# Fitting a minibinder to the loops of a MotB family protein

A binding site made mostly of loops poses a mixed chemical problem. Exposed backbone groups need hydrogen-bond partners, small nonpolar side chains offer limited surface to bury, and charged groups give up water only at a cost. The target here, a chemotaxis protein of the MotB family from Leptospira interrogans, presented such a site to a helical minibinder of 83 residues.

Target sequence, possibly one domain of the protein: MKHLSENQKKELDRLSDQANELENKLTDEIKKGQIRLKRFHDRLVINIDDKISFDSGSADLKKQILPALDKIKEILGNYPGNLIIIEGHTDNVPIRTKKFSDNWQLSGERALSVLHYFLESKILDPRNFSLAGYGEFQPIVSNDTPENRALNRRVDIVVVPR

Starting binder sequence: SNYTKKQLKEFVQETYEDLREAIAENEELTEEKREDEIEYFRGQAEIYKKMIEKILGEVDVDLEATTLKEIEKEIIKLLKKLQ

Predicted starting complex, target first:
């Protein structure tokens, strides 16, 4: 049985409220499969689809995802105590361009692009952020079909109560 | 990382399909976006050539191709080598 303090229980309740608010505000994006919300007992994961966010081989955010990121940013701003981890992920298809040597670099730069977008408006406290690029090595499904590879190409926003 | 012949065939086939879509849409893009696409597909052809040659021997692929249609011809050579 997990031991939780009174403050930890309050922060998990706030996280649940935050997840409910996100589901309500992002109804269309969730229906389209562009954003998925996953609730765990100790965190919320906001999964953002790669195709709506970036062109192939690019780390520049497409304008189509920006309204959804604005909604997420504003809701996160109402809950300033959380730690926020931005994680970049790819499928297992190798990449090499002039800008990016491999999927490690691509995933890290994509996470950085989302981080920069969140911090641009000064609503969120940069001291609560971290970022990671995982390359191809944290898949959510096997990379054995094009459909599964599309699911692995994502940015995750991980919200951890404090 | 090391890839099997089957994995490389799947990757090259997927890239080929993406390239066919890019050819169909290319005239609708700005010149800068067209050049970015060409660079991307040329880079993918280069990395697949290197990986295929490690396991199947030399493939005569022209890495100086300058249009998407020229790159398509080179990707087809990679698919034929993988058959």
């Amino acid at each position: 049985m997990k031991h939780l303090s009174e403050n930890q229980k309050k922060e998990l309740d706030r996280l649940s409220d935050q997840a409910n608010e996100l589901e309500n505000k992002l109804t269309d994006e969730i229906k389209k499969g562009q954003i998925r919300l996953k609730r765990f007992h100790d965190r919320l994961v906001i999964n953002i689809d790669d195709k709506i966010s970036f062109d192939s081989g690019s780390a520049d955010l497409k304008k189509q995802i920006l309204p959804a990121l604005d909604k997420i940013k504003e809701i996160l701003g109402n809950y300033p105590g959380n730690l926020i981890i931005i994680e970049g992920h790819t499928d297992n298809v190798p990449i090499r361009t002039k800008k990016f040597s491999d999927n490690w670099q691509l995933s890290g730069e994509r996470a950085l692009s989302v981080l920069h977008y969140f911090l641009e408006s000064k609503i969120l406290d940069p001291r609560n952020f971290s970022l990671a690029g995982y390359g191809e090595f944290q898949p959510i499904v096997s990379n054995d079909t094009p459909e599964n590879r599309a699911l692995n190409r994502r940015v995750d926003i991980v919200v951890v109560p404090r | 990382s090391n890839y099997t012949k089957k994995q490389l065939k799947e990757f090259v086939q997927e890239t080929y399909e993406d390239l066919r879509e890019a050819i169909a849409e290319n005239e609708e893009l700005t010149e800068e976006k067209r050049e970015d696409e060409i660079e991307y597909f040329r880079g993918q052809a280069e990395i697949y050539k290197k990986m295929i040659e490690k396991i199947l021997g030399e493939v005569d692929v022209d890495l100086e191709a300058t249009t998407l249609k020229e790159i398509e011809k080179e990707i087809i050579k990679l698919l034929k080598k993988l058959q």

All structures and binding outcomes below came from calculation, not experiment. Each variant was made from the best design so far and compared with it.

## 1. Y40F

The change Y40F left predicted binding essentially unchanged. Tyr40, in the binder's second helix, lay against target Ser56, Gly57, Ile95 and Thr97. Phenylalanine, the same ring without a hydroxyl, kept all of these contacts except Ile95. The hydroxyl therefore seemed to add little, and tyrosine stayed.

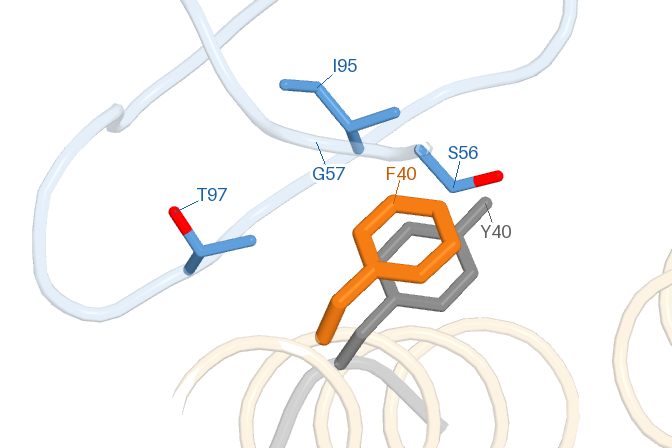
Y40F is shown with the old side chain in gray, the new one in orange, and target Ser56, Gly57, Ile95 and Thr97 in blue. In every panel, a dashed line is a polar contact in that particular model; only those that persist from model to model count as bonds in the text.

## 2. Q7S and F11W

Together, Q7S and F11W reduced predicted binding. In the binder's first helix, Gln7 had grazed target Asn92, while Phe11 had rested on Asn92, Val93 and Pro94. The variant could not be placed reliably on the target, so its contacts were unknown. Tryptophan may have been too bulky for this loop, but its effect could not be separated from that of the serine. Neither change was kept.

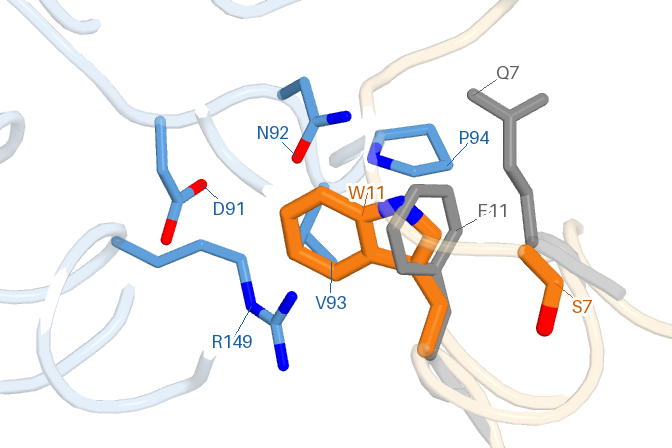
F11W and Q7S are laid onto the earlier design's pose, near target Asp91, Asn92, Val93, Pro94 and Arg149.

## 3. Y40E

The Y40E variant underperformed in silico and was set aside. It yielded no dependable model of the complex. Glutamate replaced the broad ring that had covered target Ser56, Gly57, Ile95 and Thr97, and a flexible, strongly hydrated side chain was probably a poor cover for these uncharged residues.

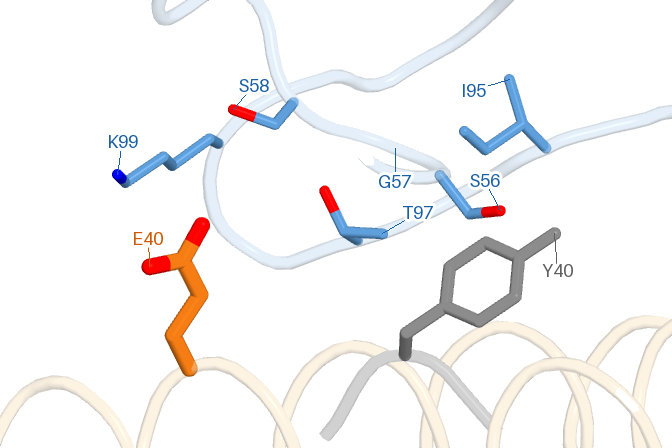
Y40E is superimposed on the earlier design's pose, beside target Ser56, Gly57, Ser58, Ile95, Thr97 and Lys99.

## 4. F11I

F11I gave a predicted gain, and this variant became the best design so far. Binder Phe11 had spanned target Asn92, Val93 and Pro94, whereas isoleucine touched only Val93. Elsewhere, binder Glu32 gained a salt bridge to target Lys99, and binder Lys50 no longer sat near the like charge of target Arg96. The compact side chain may have let the whole binder settle more comfortably, despite its smaller local footprint.

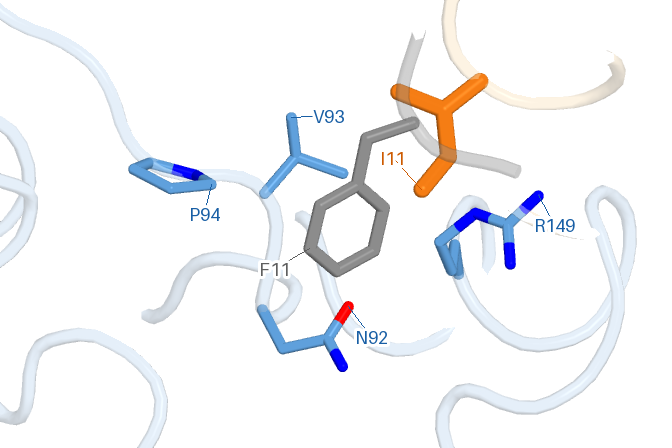
F11I appears with target Asn92, Val93, Pro94 and Arg149.

## 5. I47E

A large predicted loss followed from I47E. Ile47, in the binder's second helix, had made nonpolar contact with target Pro94 and Ile95. Glutamate exchanged this for a salt bridge to target Arg96. Because water competes for charged groups, the ion pair probably could not repay the lost hydrophobic burial. Isoleucine was retained.

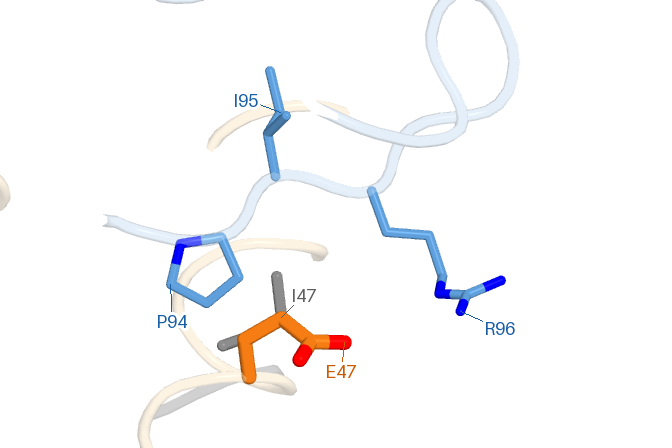
I47E is shown beside target Pro94, Ile95 and Arg96.

## 6. Y48V

The calculation strongly disfavored Y48V, and the change was dropped. Tyr48 had reached from the binder's second helix to target Val93, but the much shorter valine made no lasting contact. Binder Gln44 also lost its hold on target Ile95. Both the shorter reach and valine's low helix propensity could have unsettled this part of the interface.

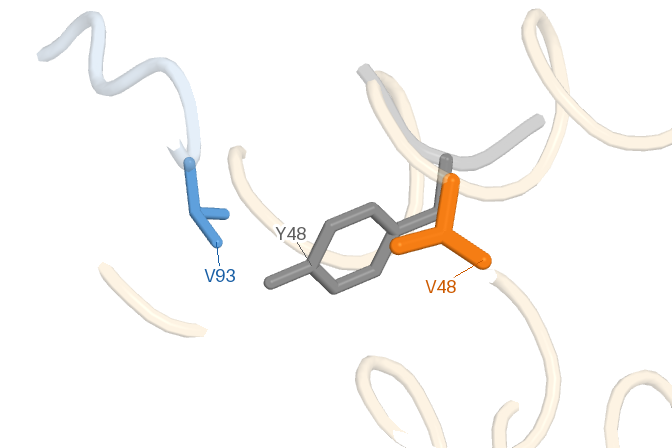
Y48V is drawn with target Val93.

## 7. V12I

With V12I, predicted binding stayed about level. Neither side chain at this first-helix position engaged the target consistently. Binder Lys50 returned to the vicinity of target Arg96, and the bridge from binder Glu32 to target Lys99 disappeared. These shifts carried no evident cost, suggesting that their reversal had not been the main benefit of F11I. Valine remained.

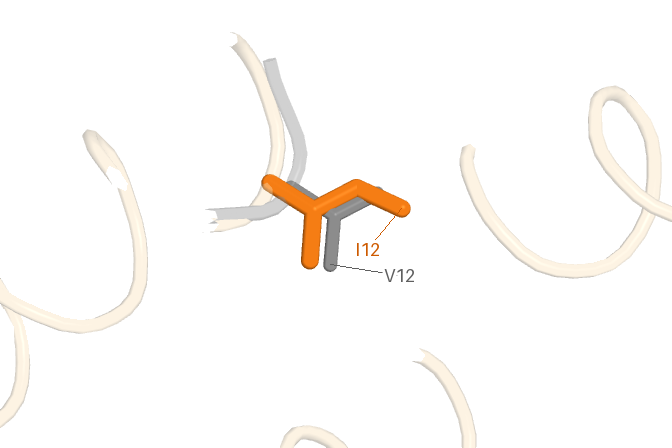
V12I is shown with no target residue near enough to be drawn.

## 8. E32Q

E32Q was roughly neutral in the calculation and was not adopted. Replacing the carboxylate with an amide broke the salt bridge from the binder's second helix to target Lys99, and glutamine found no stable partner. That ion pair appeared dispensable, as salt bridges between flexible surface side chains often are.

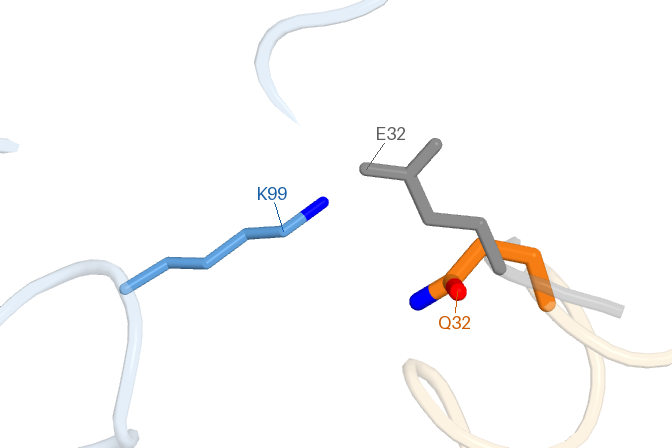
E32Q appears alongside target Lys99.

## 9. Y40L

Predicted binding was sharply reduced by Y40L, so tyrosine stayed. Leucine still met target Ser56, Gly57, Ile95 and Thr97, and the local contacts alone did not explain the loss. Farther away, binder Glu21 and Glu32 lost their bridges to target Lys51 and Lys99, respectively, while binder Glu37 ceased to lie near target Asp55.

Since phenylalanine was tolerated but leucine and glutamate were not, a flat aromatic ring was probably needed to seat the binder against these loops.

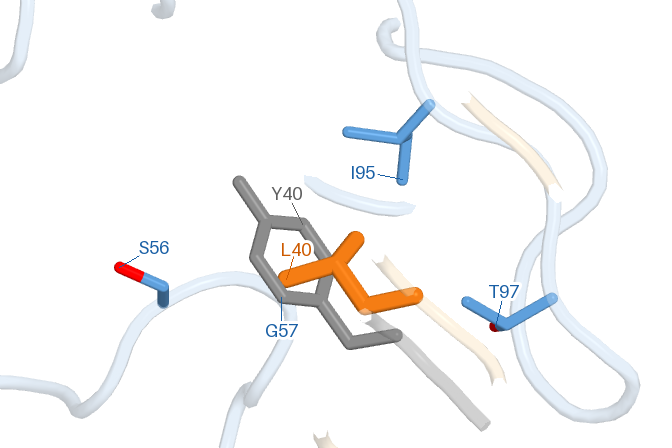
Y40L is shown among target Ser56, Gly57, Ile95 and Thr97.

## 10. K33H and I47Y

The variant combining K33H and I47Y, both in the second helix, underperformed badly in silico and was discarded. Binder Lys33 had formed a salt bridge with target Asp55, whereas histidine lay against it and made a hydrogen bond. Binder Tyr47 kept the isoleucine's contact with target Pro94 but not with Ile95.

Binder Phe41 gained contact with target Ser56, but binder Tyr48 and Met51 lost target Val93 and Pro94, respectively. Weaker charge attraction, displacement by the larger ring, or both could have been responsible.

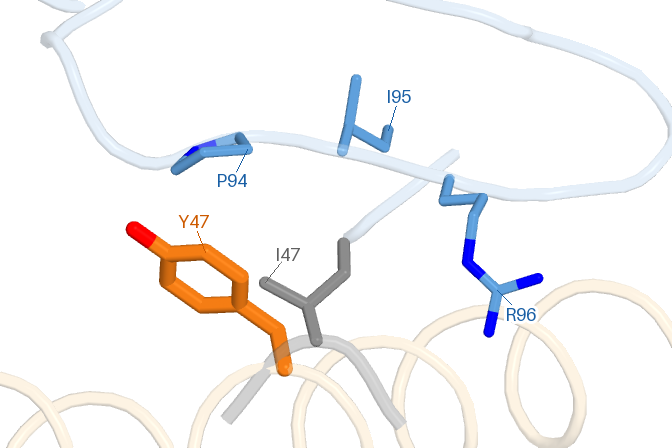
I47Y is drawn with target Pro94, Ile95 and Arg96.

## 11. E14H

E14H produced a predicted loss and was not kept. Glu14, in the binder's first helix, had touched target Pro146 and paired with Arg149. Histidine only brushed target Arg153, and the bridge from binder Glu32 to target Lys99 also vanished. A mostly neutral ring seemed less suited than a carboxylate to this arginine-bearing patch.

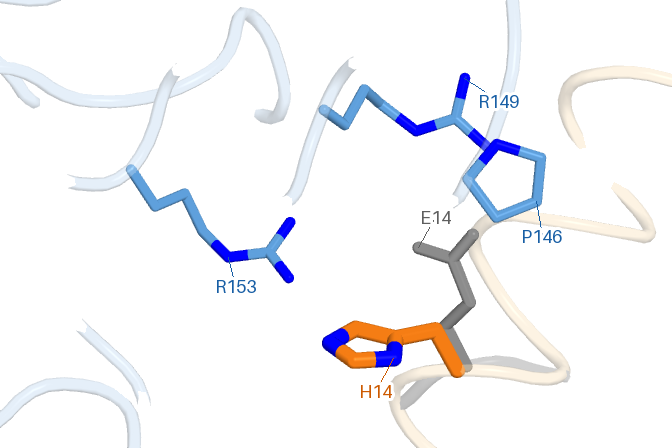
E14H appears near target Pro146, Arg149 and Arg153.

## 12. E39D

The E39D variant outperformed the best design so far in silico and replaced it. Glu39, in the binder's second helix, had lain along target Lys98 and formed a salt bridge with it. Aspartate, shorter by a methylene group, nestled against target Thr97 and Lys98 and made a hydrogen bond to the Lys98 backbone. The backbone may have offered a better-defined anchor than the mobile tip of the lysine.

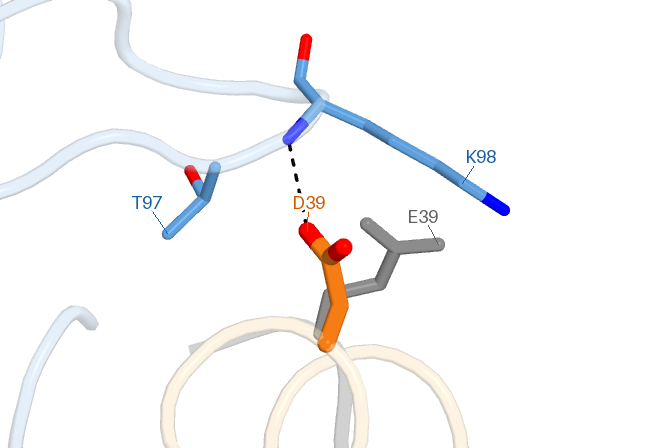
E39D is shown with target Thr97 and Lys98.

## 13. I11M and V61I

Pairing I11M with V61I reduced predicted binding, and neither was carried forward. Binder Ile11 by now contacted target Val93 and Arg149, of which methionine kept only Val93. Binder Tyr3 lost its close fit against target Asn92, although binder Glu14 gained a bridge to target Arg153.

Position 61, in a binder loop, made no persistent target contact before or after. The flexible methionine was thus the likelier cause, though an effect of V61I on the binder's fold could not be excluded.

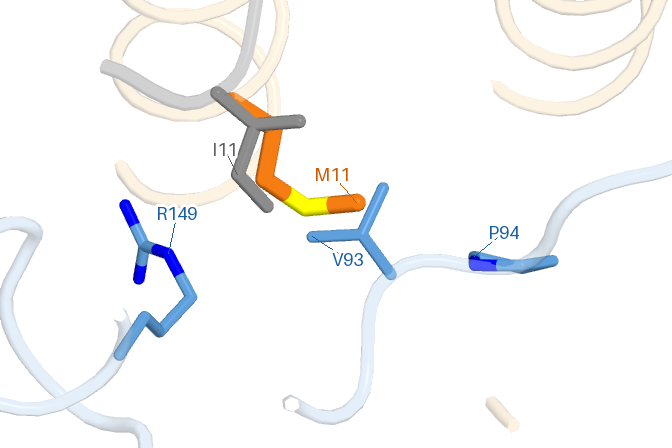
I11M is drawn beside target Val93, Pro94 and Arg149.

## 14. E37K

The charge reversal E37K was favored by the calculation and was kept. Glu37, in the binder's second helix, had placed a negative charge close to target Asp55. Lysine formed a salt bridge with that same residue. Turning repulsion into attraction plausibly explained the gain, even though binder Asp36 no longer rested against target Lys99.

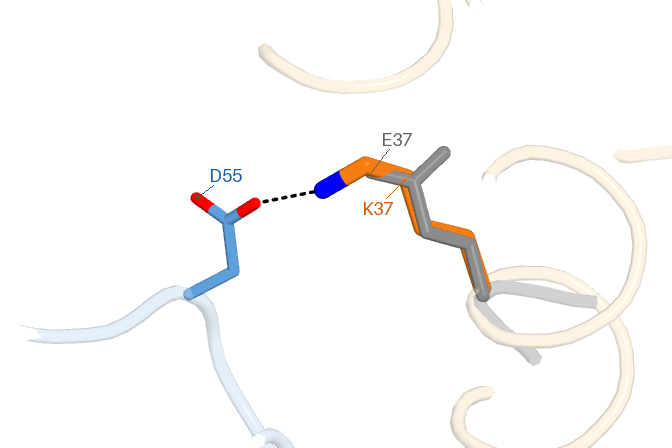
E37K is shown next to target Asp55.

## 15. Q7V and Y48L

Q7V and Y48L together caused a large predicted loss and were rejected. Binder Gln7 had only skimmed target Asp144, while binder Tyr48 had leaned on target Val93. No trustworthy bound arrangement emerged for the variant. The earlier Y48V result pointed toward removal of the tyrosine as a cause, but a contribution from Q7V remained possible.

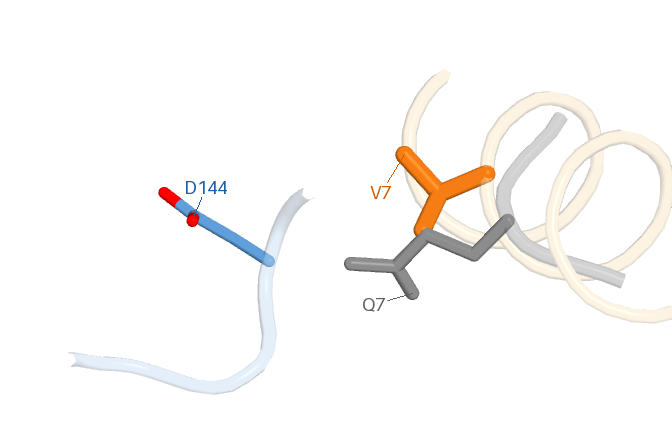
Q7V is overlaid on the earlier design's pose, near target Asp144.

## 16. Y3F and E10D

Predicted binding improved with Y3F and E10D, and both entered the best design so far. In the binder's N-terminal loop, Tyr3 had touched target Asn92 and hydrogen-bonded to its backbone. Phenylalanine gave up that bond but lay against both Asn92 and Pro94.

In the binder's first helix, Asp10 kept the glutamate's contact with target Pro146 but lost its bridge to Arg149. Binder Glu14 also lost its bridge to that arginine. Better nonpolar coverage of target Pro94 may have outweighed these polar losses, although neither change was tested alone.

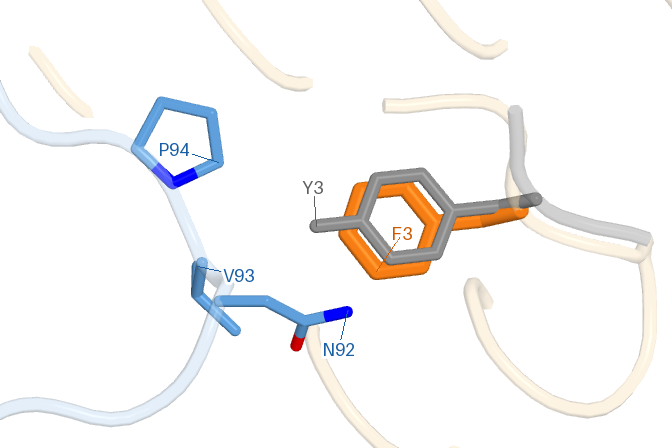
Y3F appears with target Asn92, Val93 and Pro94.

## 17. E14D

E14D made no appreciable difference to predicted binding, and glutamate was retained. Binder Glu14 now had only glancing contact with target Arg149 and Arg153, whereas aspartate restored a salt bridge to Arg149. Taken with E14H, this suggested that a negative charge near the arginines mattered more than a particular ion pair.

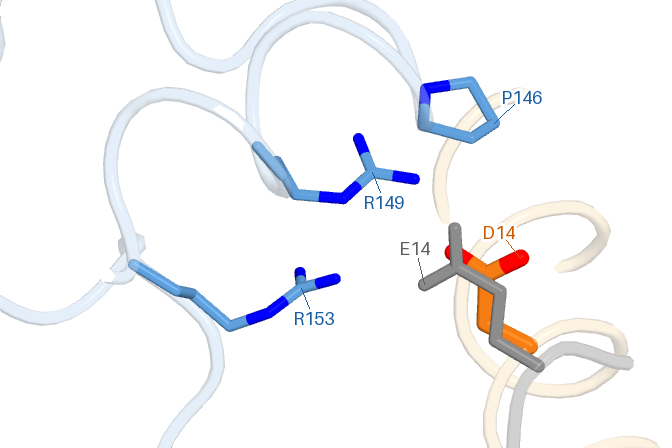
E14D is shown near target Pro146, Arg149 and Arg153.

## The final design and the preferences of the site

The best design overall was variant 16, carrying Y3F, E10D, F11I, E37K and E39D. It far outperformed the starting design in silico, and its interface was modelled with confidence.

Final binder sequence: SNFTKKQLKDIVQETYEDLREAIAENEELTEEKREDKIDYFRGQAEIYKKMIEKILGEVDVDLEATTLKEIEKEIIKLLKKLQ

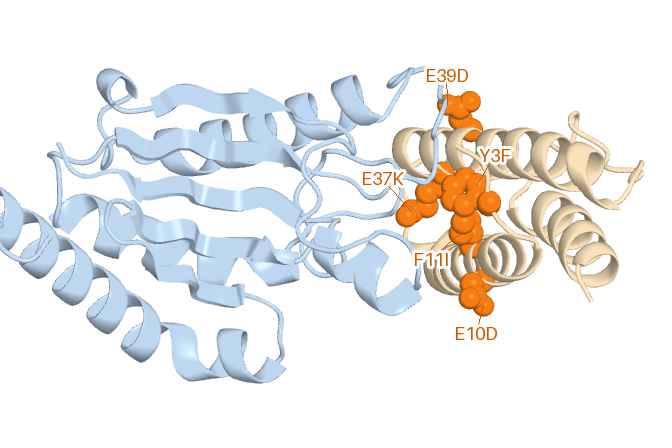
The whole final complex is shown with the target in pale blue, the binder in pale orange, and side chains that differ from the start as orange spheres.

The predictions favored close nonpolar coverage of the target loop from Asn92 to Ile95. On the binder, this meant a compact, branched Ile11 against target Val93, Ile47 against target Pro94 and Ile95, and retention of Tyr48. Binder Phe3, favored together with Asp10, extended that coverage. Binder position 40 called for an aromatic ring, either tyrosine or phenylalanine, over target Ser56, Gly57 and Thr97.

Among the binder's polar positions, the calculations preferred a short Asp39 at the backbone of target Lys98, a positive Lys37 opposite target Asp55, and either acidic residue at position 14. Binder Asp18 and Glu21 paired with target Lys51, while binder Gln44 hydrogen-bonded to the backbone of target Pro94 and binder Met51 touched the same proline, but these positions were never varied.

The predictions argued against replacing the binder's rings at positions 40 and 48 with aliphatic side chains, putting a negative charge at position 37 or 40, and, less certainly, using longer or bulkier residues at positions 11 and 47. They also strongly disfavored trading the hydrophobic contact at binder position 47 for a salt bridge.